# Side-chain swaps in a minibinder against a GCN5-related N-acetyltransferase

A tyrosine stands out at this site, sitting beside an arginine on a helix that leads into a proline-rich stretch. The target was a GCN5-related N-acetyltransferase from Burkholderiaceae, possibly just one domain of it.

Target sequence: MTMTTIRVSDTEVQVERTLYTFAQKNDADAFQRCLADSSIDSCYRTHPPLSAQPTLPDAQPDDPARGSTISPSLGGMP

Starting binder, 80 residues: SNSHRLERERRRLQRQPNALMRQHAKKHARLKELEAAIAAGGASAAQRRERQRLEREIDRLFAQIMRIHRQIEAILEKLA

In silico complex, binder last:
Amino acid sequence: MTMTTIRVSDTEVQVERTLYTFAQKNDADAFQRCLADSSIDSCYRTHPPLSAQPTLPDAQPDDPARGSTISPSLGGMP
Amino acid sequence: SNSHRLERERRRLQRQPNALMRQHAKKHARLKELEAAIAAGGASAAQRRERQRLEREIDRLFAQIMRIHRQIEAILEKLA
């Protein structure tokens, strides 16, 4: 189990360090289901997102309490 | 300076995937329509040819999008 998939909202699926945004809930559902059986490149190709944003290590290295920024806090600061 | 040049290049590249991703998604939606028509047995020869052309266009767009994403990641690692 090396690939981490998180459903962020009805239209957002985070896979490891990339946040994928979709036009509709059904598109995100299909993408997430695809990831259970296929590679991310394959699923990107078959269920194309509208955008992809990397969750970068340096986007907010010292600001983990702000979970709604470009790089959400993964450290779990209160 | 080199950091400013890299930031300009990153911002320039970041705008390209958005437009390409919308084009890719639009062509993919059309491809799904054609595949459904073919599966139902009602697709014309012109529709089948269009499906083949769209597959090539989608492959090209996908490769372009992925190359740009890799370039952006490489720049962000340099800026880190």
């Amino acid at each position: 189990m090396t690939m981490t998939t998180i459903r962020v909202s009805d239209t957002e699926v985070q896979v490891e360090r990339t946040l994928y945004t979709f036009a509709q809930k059904n598109d995100a559902d299909a993408f997430q289901r695809c990831l259970a059986d296929s590679s991310i490149d394959s699923c990107y190709r078959t269920h194309p997102p509208l955008s992809a944003q990397p969750t970068l290590p340096d986007a907010q290295p010292d600001d983990p309490a702000r979970g709604s920024t470009i790089s959400p806090s993964l450290g779990g600061m209160p | 300076s080199n950091s400013h040049r890299l930031e300009r290049e990153r911002r320039r590249l970041q705008r390209q995937p958005n437009a390409l991703m919308r084009q890719h998604a639009k062509k993919h939606a059309r491809l799904k329509e054609l595949e459904a028509a073919i599966a139902a047995g009602g697709a014309s020869a012109a529709q089948r040819r269009e499906r083949q052309r769209l597959e090539r266009e989608i492959d090209r767009l996908f490769a372009q999008i992925m190359r740009i994403h890799r370039q952006i990641e490489a720049i962000l690692e340099k800026l880190a």

All structures and outcomes here were computed rather than measured, and the predictions could be mistaken. Each trial changed the template, meaning the best binder so far. The starting design had no reliable pose on the target.

## Trial 1: Arginine in place of Glu7

With this swap, the binder likely ranked alongside the template, which stayed. The charge reversal on the first helix left the pose unresolved, so there were no contacts to interpret.

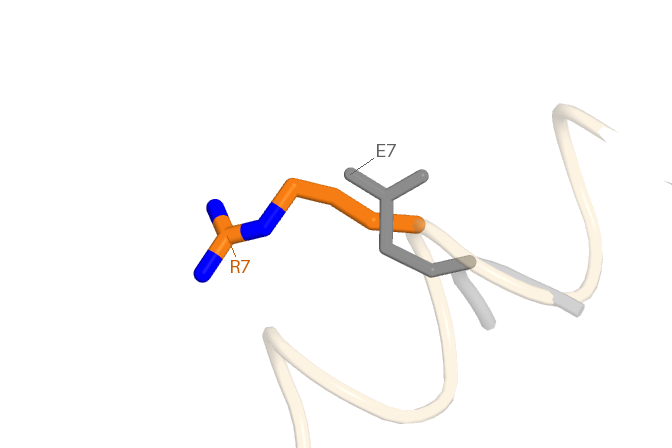
Arginine in place of Glu7, with the old binder overlaid on the new pose (old side chain gray, new orange; target residues would be blue, but none is close enough). In every panel, a dashed line is a polar contact in that particular model; only those that persist from model to model count as bonds in the text.

## Trial 2: Lysine in place of Phe62, alanine in place of Leu76

This variant behaved as a compromised binder in the prediction and was dropped. Both swaps removed hydrophobic bulk from the second helix, but neither design docked convincingly, so contacts could not explain the decline.

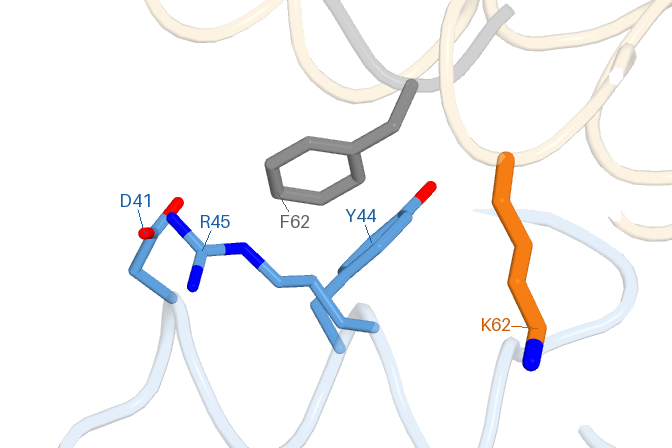
Lysine in place of Phe62, near target Asp41, Tyr44 and Arg45.

## Trial 3: Isoleucine in place of Arg10, asparagine in place of Gln14

Checked in silico, this pair looked like an upgrade and became the template. A credible pose appeared, with Ile10 against the target's Leu56 and Asn14 against its Pro54. Trading long polar side chains for compact ones plausibly suited that nonpolar patch, though neither swap was tested alone.

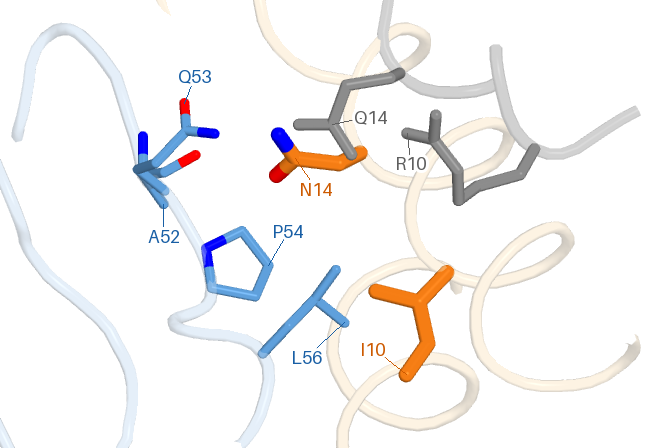
Isoleucine in place of Arg10 and asparagine in place of Gln14, with target Ala52, Gln53, Pro54 and Leu56.

## Trial 4: Aspartate in place of Leu76

With this swap applied, contact with the target was expected to weaken, and the template stayed. Leu76, on the second helix, had brushed the target's Arg17 and its Pro54 to Pro57 stretch. Aspartate left no dependable pose, perhaps because a carboxylate is costly to bury against such mostly nonpolar surface.

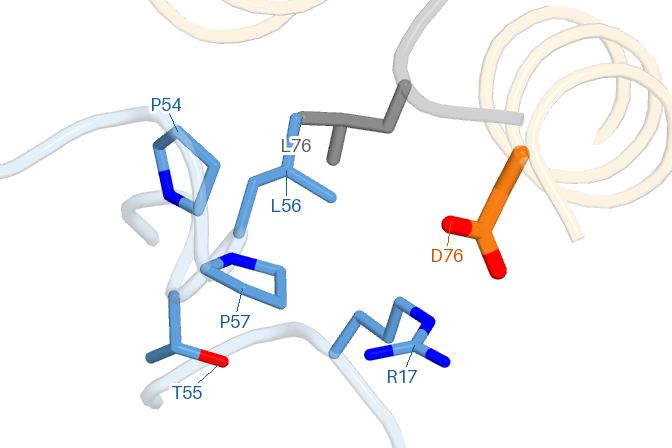
Aspartate in place of Leu76, with target Arg17 and Pro54 through Pro57.

## Trial 5: Serine in place of Glu73

Following this swap, the target was predicted to be bound about as well as before, so the template kept Glu73. Neither side chain made lasting target contact from this second-helix position, consistent with the flat result.

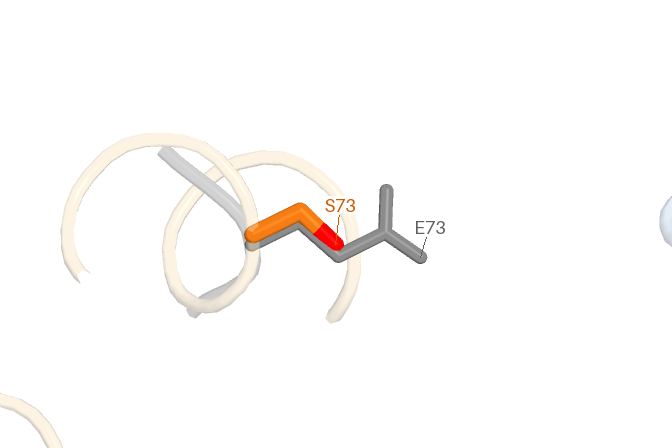
Serine in place of Glu73, with no target residue close enough to draw.

## Trial 6: Methionine in place of Asn18, aspartate in place of Ile72

This pair gave a looser predicted binder and was discarded. Asn18 had grazed the target's strand at Leu50, Ser51 and Ala52, while Ile72 had rested on its Pro54. The variant had no reliable pose. Charge beside the proline ring was a plausible cause, but methionine could also have contributed.

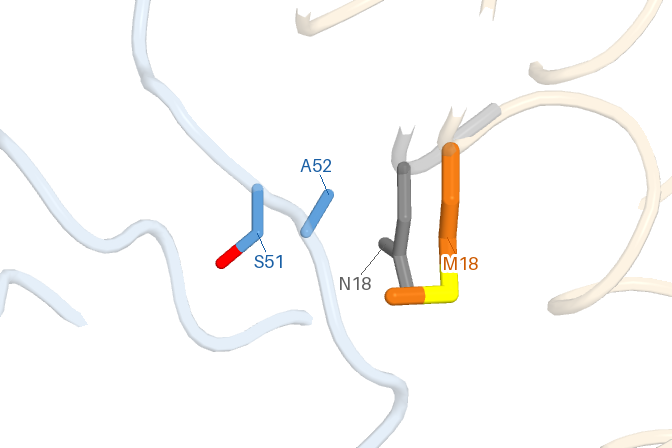
Methionine in place of Asn18, with target Ser51 and Ala52.

## Trial 7: Glutamine in place of Arg22, isoleucine in place of His24

With these first-helix swaps, the binder likely ranked far below the template, which stayed. Arg22 had only skimmed the target's Leu50, whereas His24 had packed against its Pro48. The pose became uncertain, possibly because branched isoleucine could not mimic a flat ring against proline.

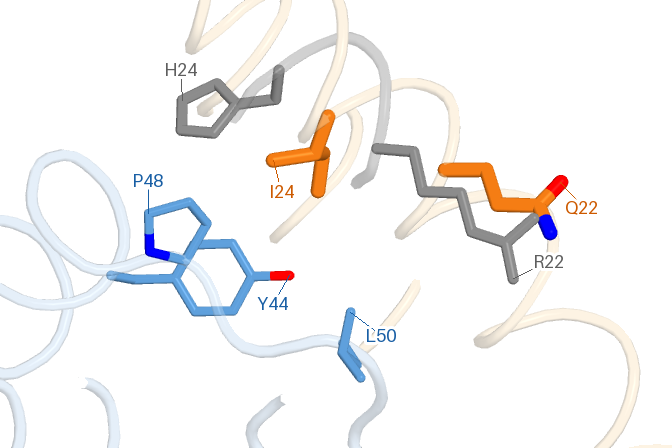
Glutamine in place of Arg22 and isoleucine in place of His24, with target Tyr44, Pro48 and Leu50.

## Trial 8: Aspartate in place of Arg22, asparagine in place of Asp59, lysine in place of Ile72

This variant behaved as a severely compromised binder in the model and was dropped. No trustworthy pose remained. Besides reversing the charge near the target's Leu50, it neutralized the salt-bridge partner of target Arg45 and put a charge where isoleucine had covered Pro54. Any of these could have mattered.

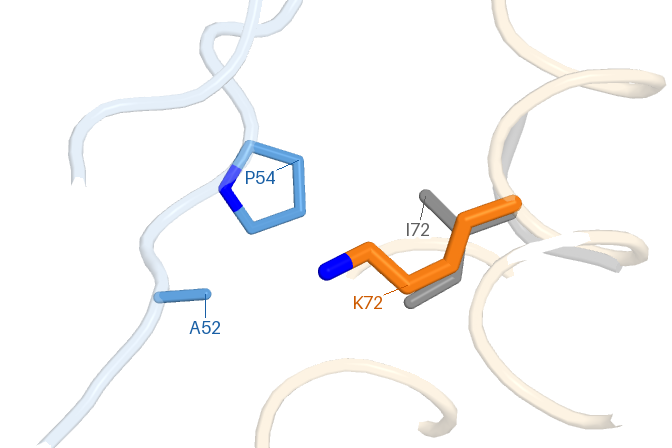
Lysine in place of Ile72, overlaid on the earlier design's pose, with target Ala52 and Pro54.

## Trial 9: Leucine in place of His24

Checked in silico, this looked like a major downgrade, and His24 stayed. This swap alone unsettled the pose. Hydrophobicity was apparently not enough beside the target's Pro48, which suggested that histidine's shape or polarity mattered.

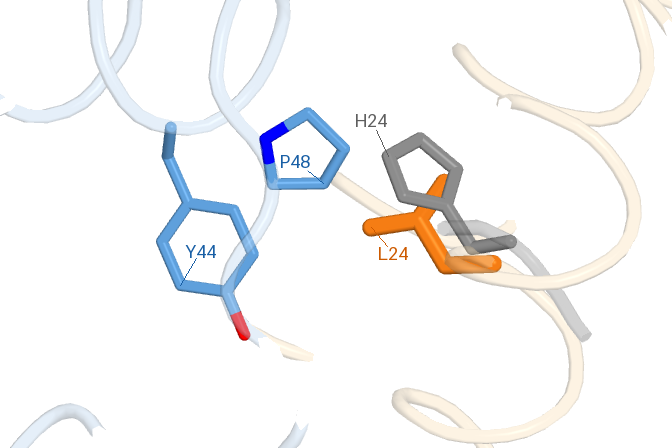
Leucine in place of His24, with target Tyr44 and Pro48.

## Trial 10: Arginine in place of Glu7, aspartate in place of both Ala63 and Glu77

With these swaps applied, contact was expected to strengthen, and all three entered the template. None of the old residues had held steady target contact. Now Arg7 hydrogen-bonded to the backbone of the target's Pro57, and Asp77 formed a salt bridge with its Arg17, while Asp63 stayed off the interface.

Both new interactions offered plausible explanations, but credit could not be divided. Arg7 alone had made no clear difference in the starting design.

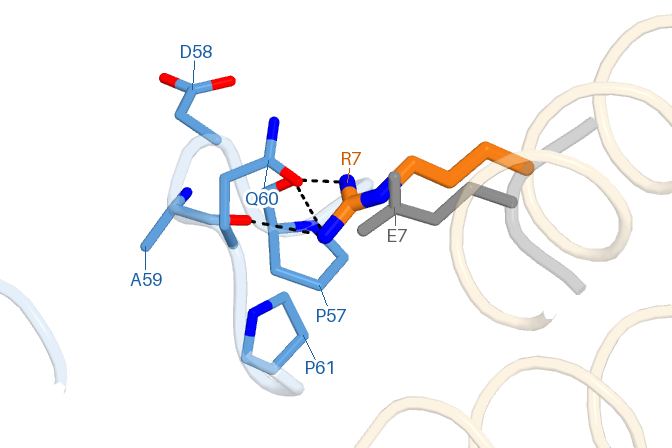
Arginine in place of Glu7, with target Pro57, Asp58, Ala59, Gln60 and Pro61.

## Trial 11: Alanine in place of Glu73, tryptophan in place of Leu76

Following these swaps, the target was predicted to be bound less well, and the template stayed. In this template Glu73 had gained a salt bridge to the target's Arg17, which alanine erased. Trp76 kept leucine's packing on Arg17 and spread across Pro54 to Pro57, yet broader contact did not yield a better design.

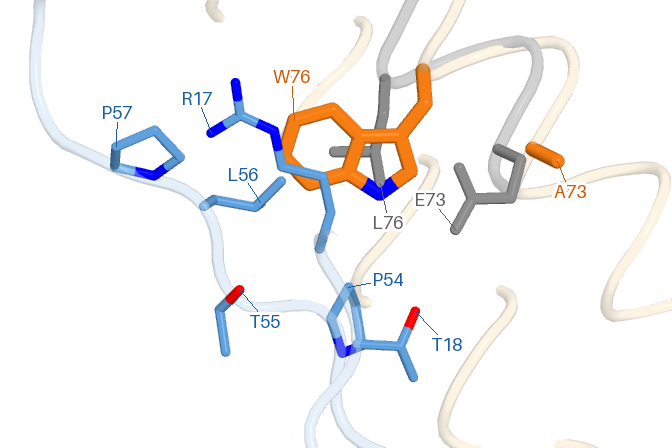
Alanine in place of Glu73 and tryptophan in place of Leu76, with target Arg17, Thr18 and Pro54 through Pro57.

## Trial 12: Glutamate in place of Leu76

This swap gave a looser predicted binder and was rejected. Glutamate still packed on the target's Arg17 and reached its Leu56, but formed no salt bridge. Elsewhere, binder Ile10 lost target Leu56 and binder His69 lost target Tyr44. As with aspartate, charge seemed a poor substitute for leucine's packing.

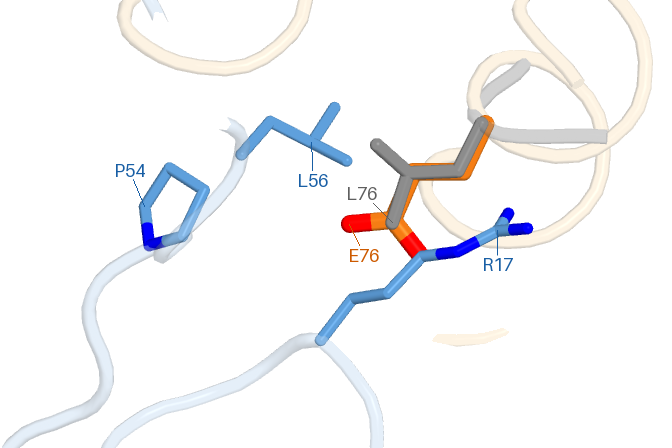
Glutamate in place of Leu76, with the old binder overlaid on the new pose, near target Arg17, Pro54 and Leu56.

## Trial 13: Tryptophan in place of Ile10, methionine in place of Ala25

With this pair, the binder likely ranked below the template, which stayed. Ile10 had covered the target's Pro54 and Leu56, but tryptophan kept only Leu56. Met25 packed on target Leu50, where alanine had lightly touched Pro48 through Leu50. Arg7's hydrogen bond also disappeared, so the added bulk may have shifted the first helix.

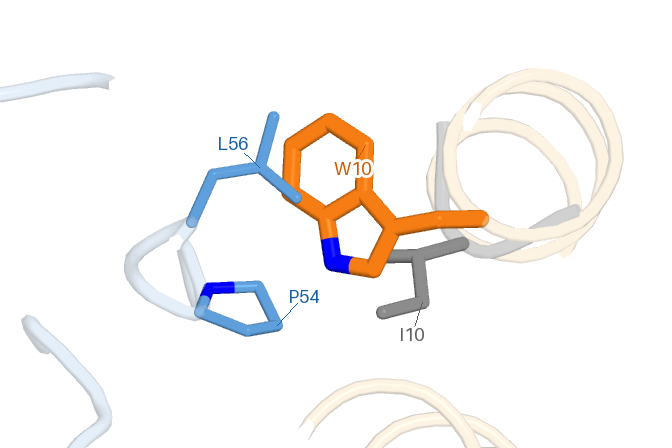
Tryptophan in place of Ile10, with target Pro54 and Leu56.

## Trial 14: Phenylalanine in place of His24, methionine in place of Ile72

This variant behaved as a poorer binder in the prediction and was set aside. Phe24 kept histidine's contacts with the target's Tyr44 and Pro48 and added Arg45, and Met72 still rested on target Pro54. Binder His69 lost Tyr44, but the contacts gave no clear explanation.

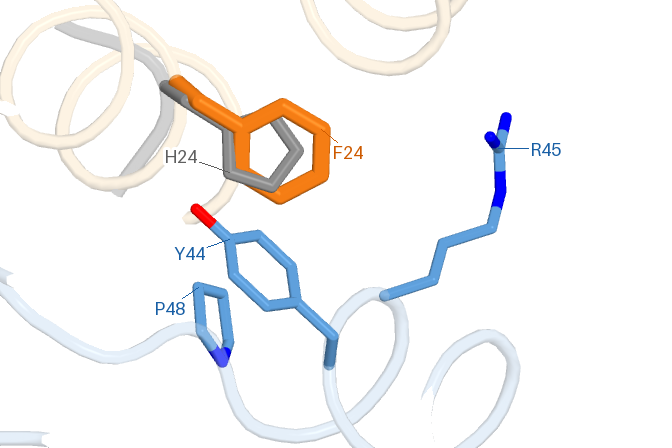
Phenylalanine in place of His24, with target Tyr44, Arg45 and Pro48.

## Trial 15: Serine in place of Pro17

Checked in silico, this looked like a large upgrade and became the template. Neither residue steadily touched the target, and binder Ile65 and His69 even lost their packing on target Tyr44, so contacts did not explain the gain. Proline lacks a backbone NH and strains helices, so serine may have let the first helix settle better.

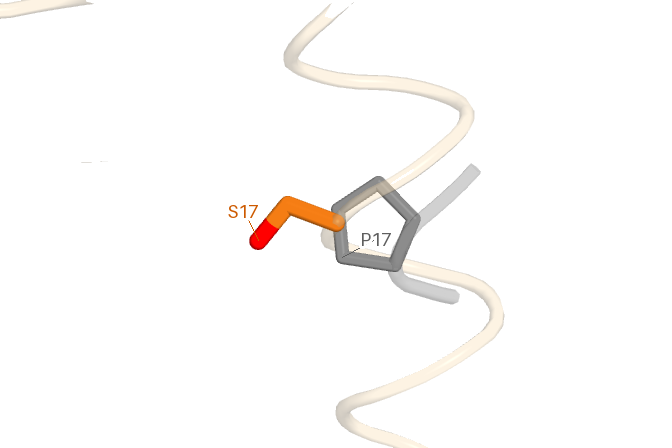
Serine in place of Pro17, with no target residue close enough to draw.

## Trial 16: Histidine in place of Leu76, glutamate in place of Asp77

With these swaps applied, contact was expected to weaken sharply, and neither was kept. His76 packed on the target's Pro54 and Leu56 instead of its Arg17. Glu77 lost aspartate's salt bridge to that arginine despite having the same charge, suggesting that geometry mattered. Arg7's hydrogen bond to target Pro57 went too.

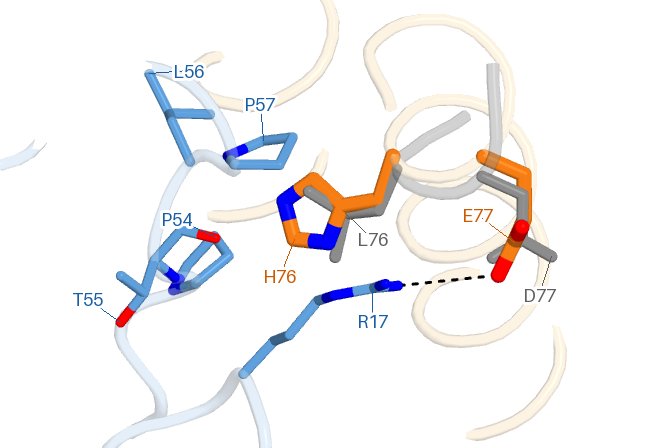
Histidine in place of Leu76 and glutamate in place of Asp77, with target Arg17 and Pro54 through Pro57.

## What this target wants from a binder

The best design came from trial 15, carrying Arg7, Ile10, Asn14, Ser17, Asp63 and Asp77. It had a confident modelled interface and was predicted to bind far better than the start.

Final sequence: SNSHRLRREIRRLNRQSNALMRQHAKKHARLKELEAAIAAGGASAAQRRERQRLEREIDRLFDQIMRIHRQIEAILDKLA

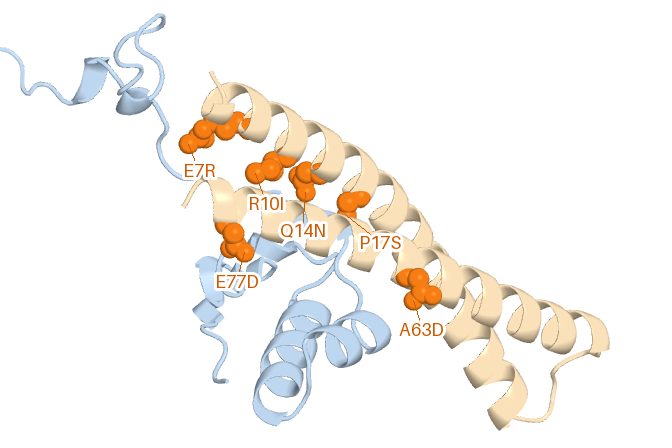
The final complex, with the target pale blue, the binder pale orange and side chains that differ from the start as orange spheres.

The predictions favored compact nonpolar side chains along the target's Pro54 to Pro57 stretch, supplied by binder Ile10, Ile72 and Leu79. Around target Tyr44 and Pro48, they favored rings and methionines: Met21, His24, Phe62 and Met66.

Polar binder residues anchored this packing to the target's backbone, with Arg7 bonding to Pro57, Asn14 and Asn18 to Ala52, and His28 to Arg45. Acids met the target's arginines: Asp59 at Arg45, and Glu73 and Asp77 at Arg17, where Leu76 also packed. Several of these positions were never varied alone, or at all.

The predictions argued against proline at binder position 17, leucine at 24 and acids at 76. Combinations that put charge at 72, added bulk at 10 or 76, or disrupted the salt bridges also fared worse.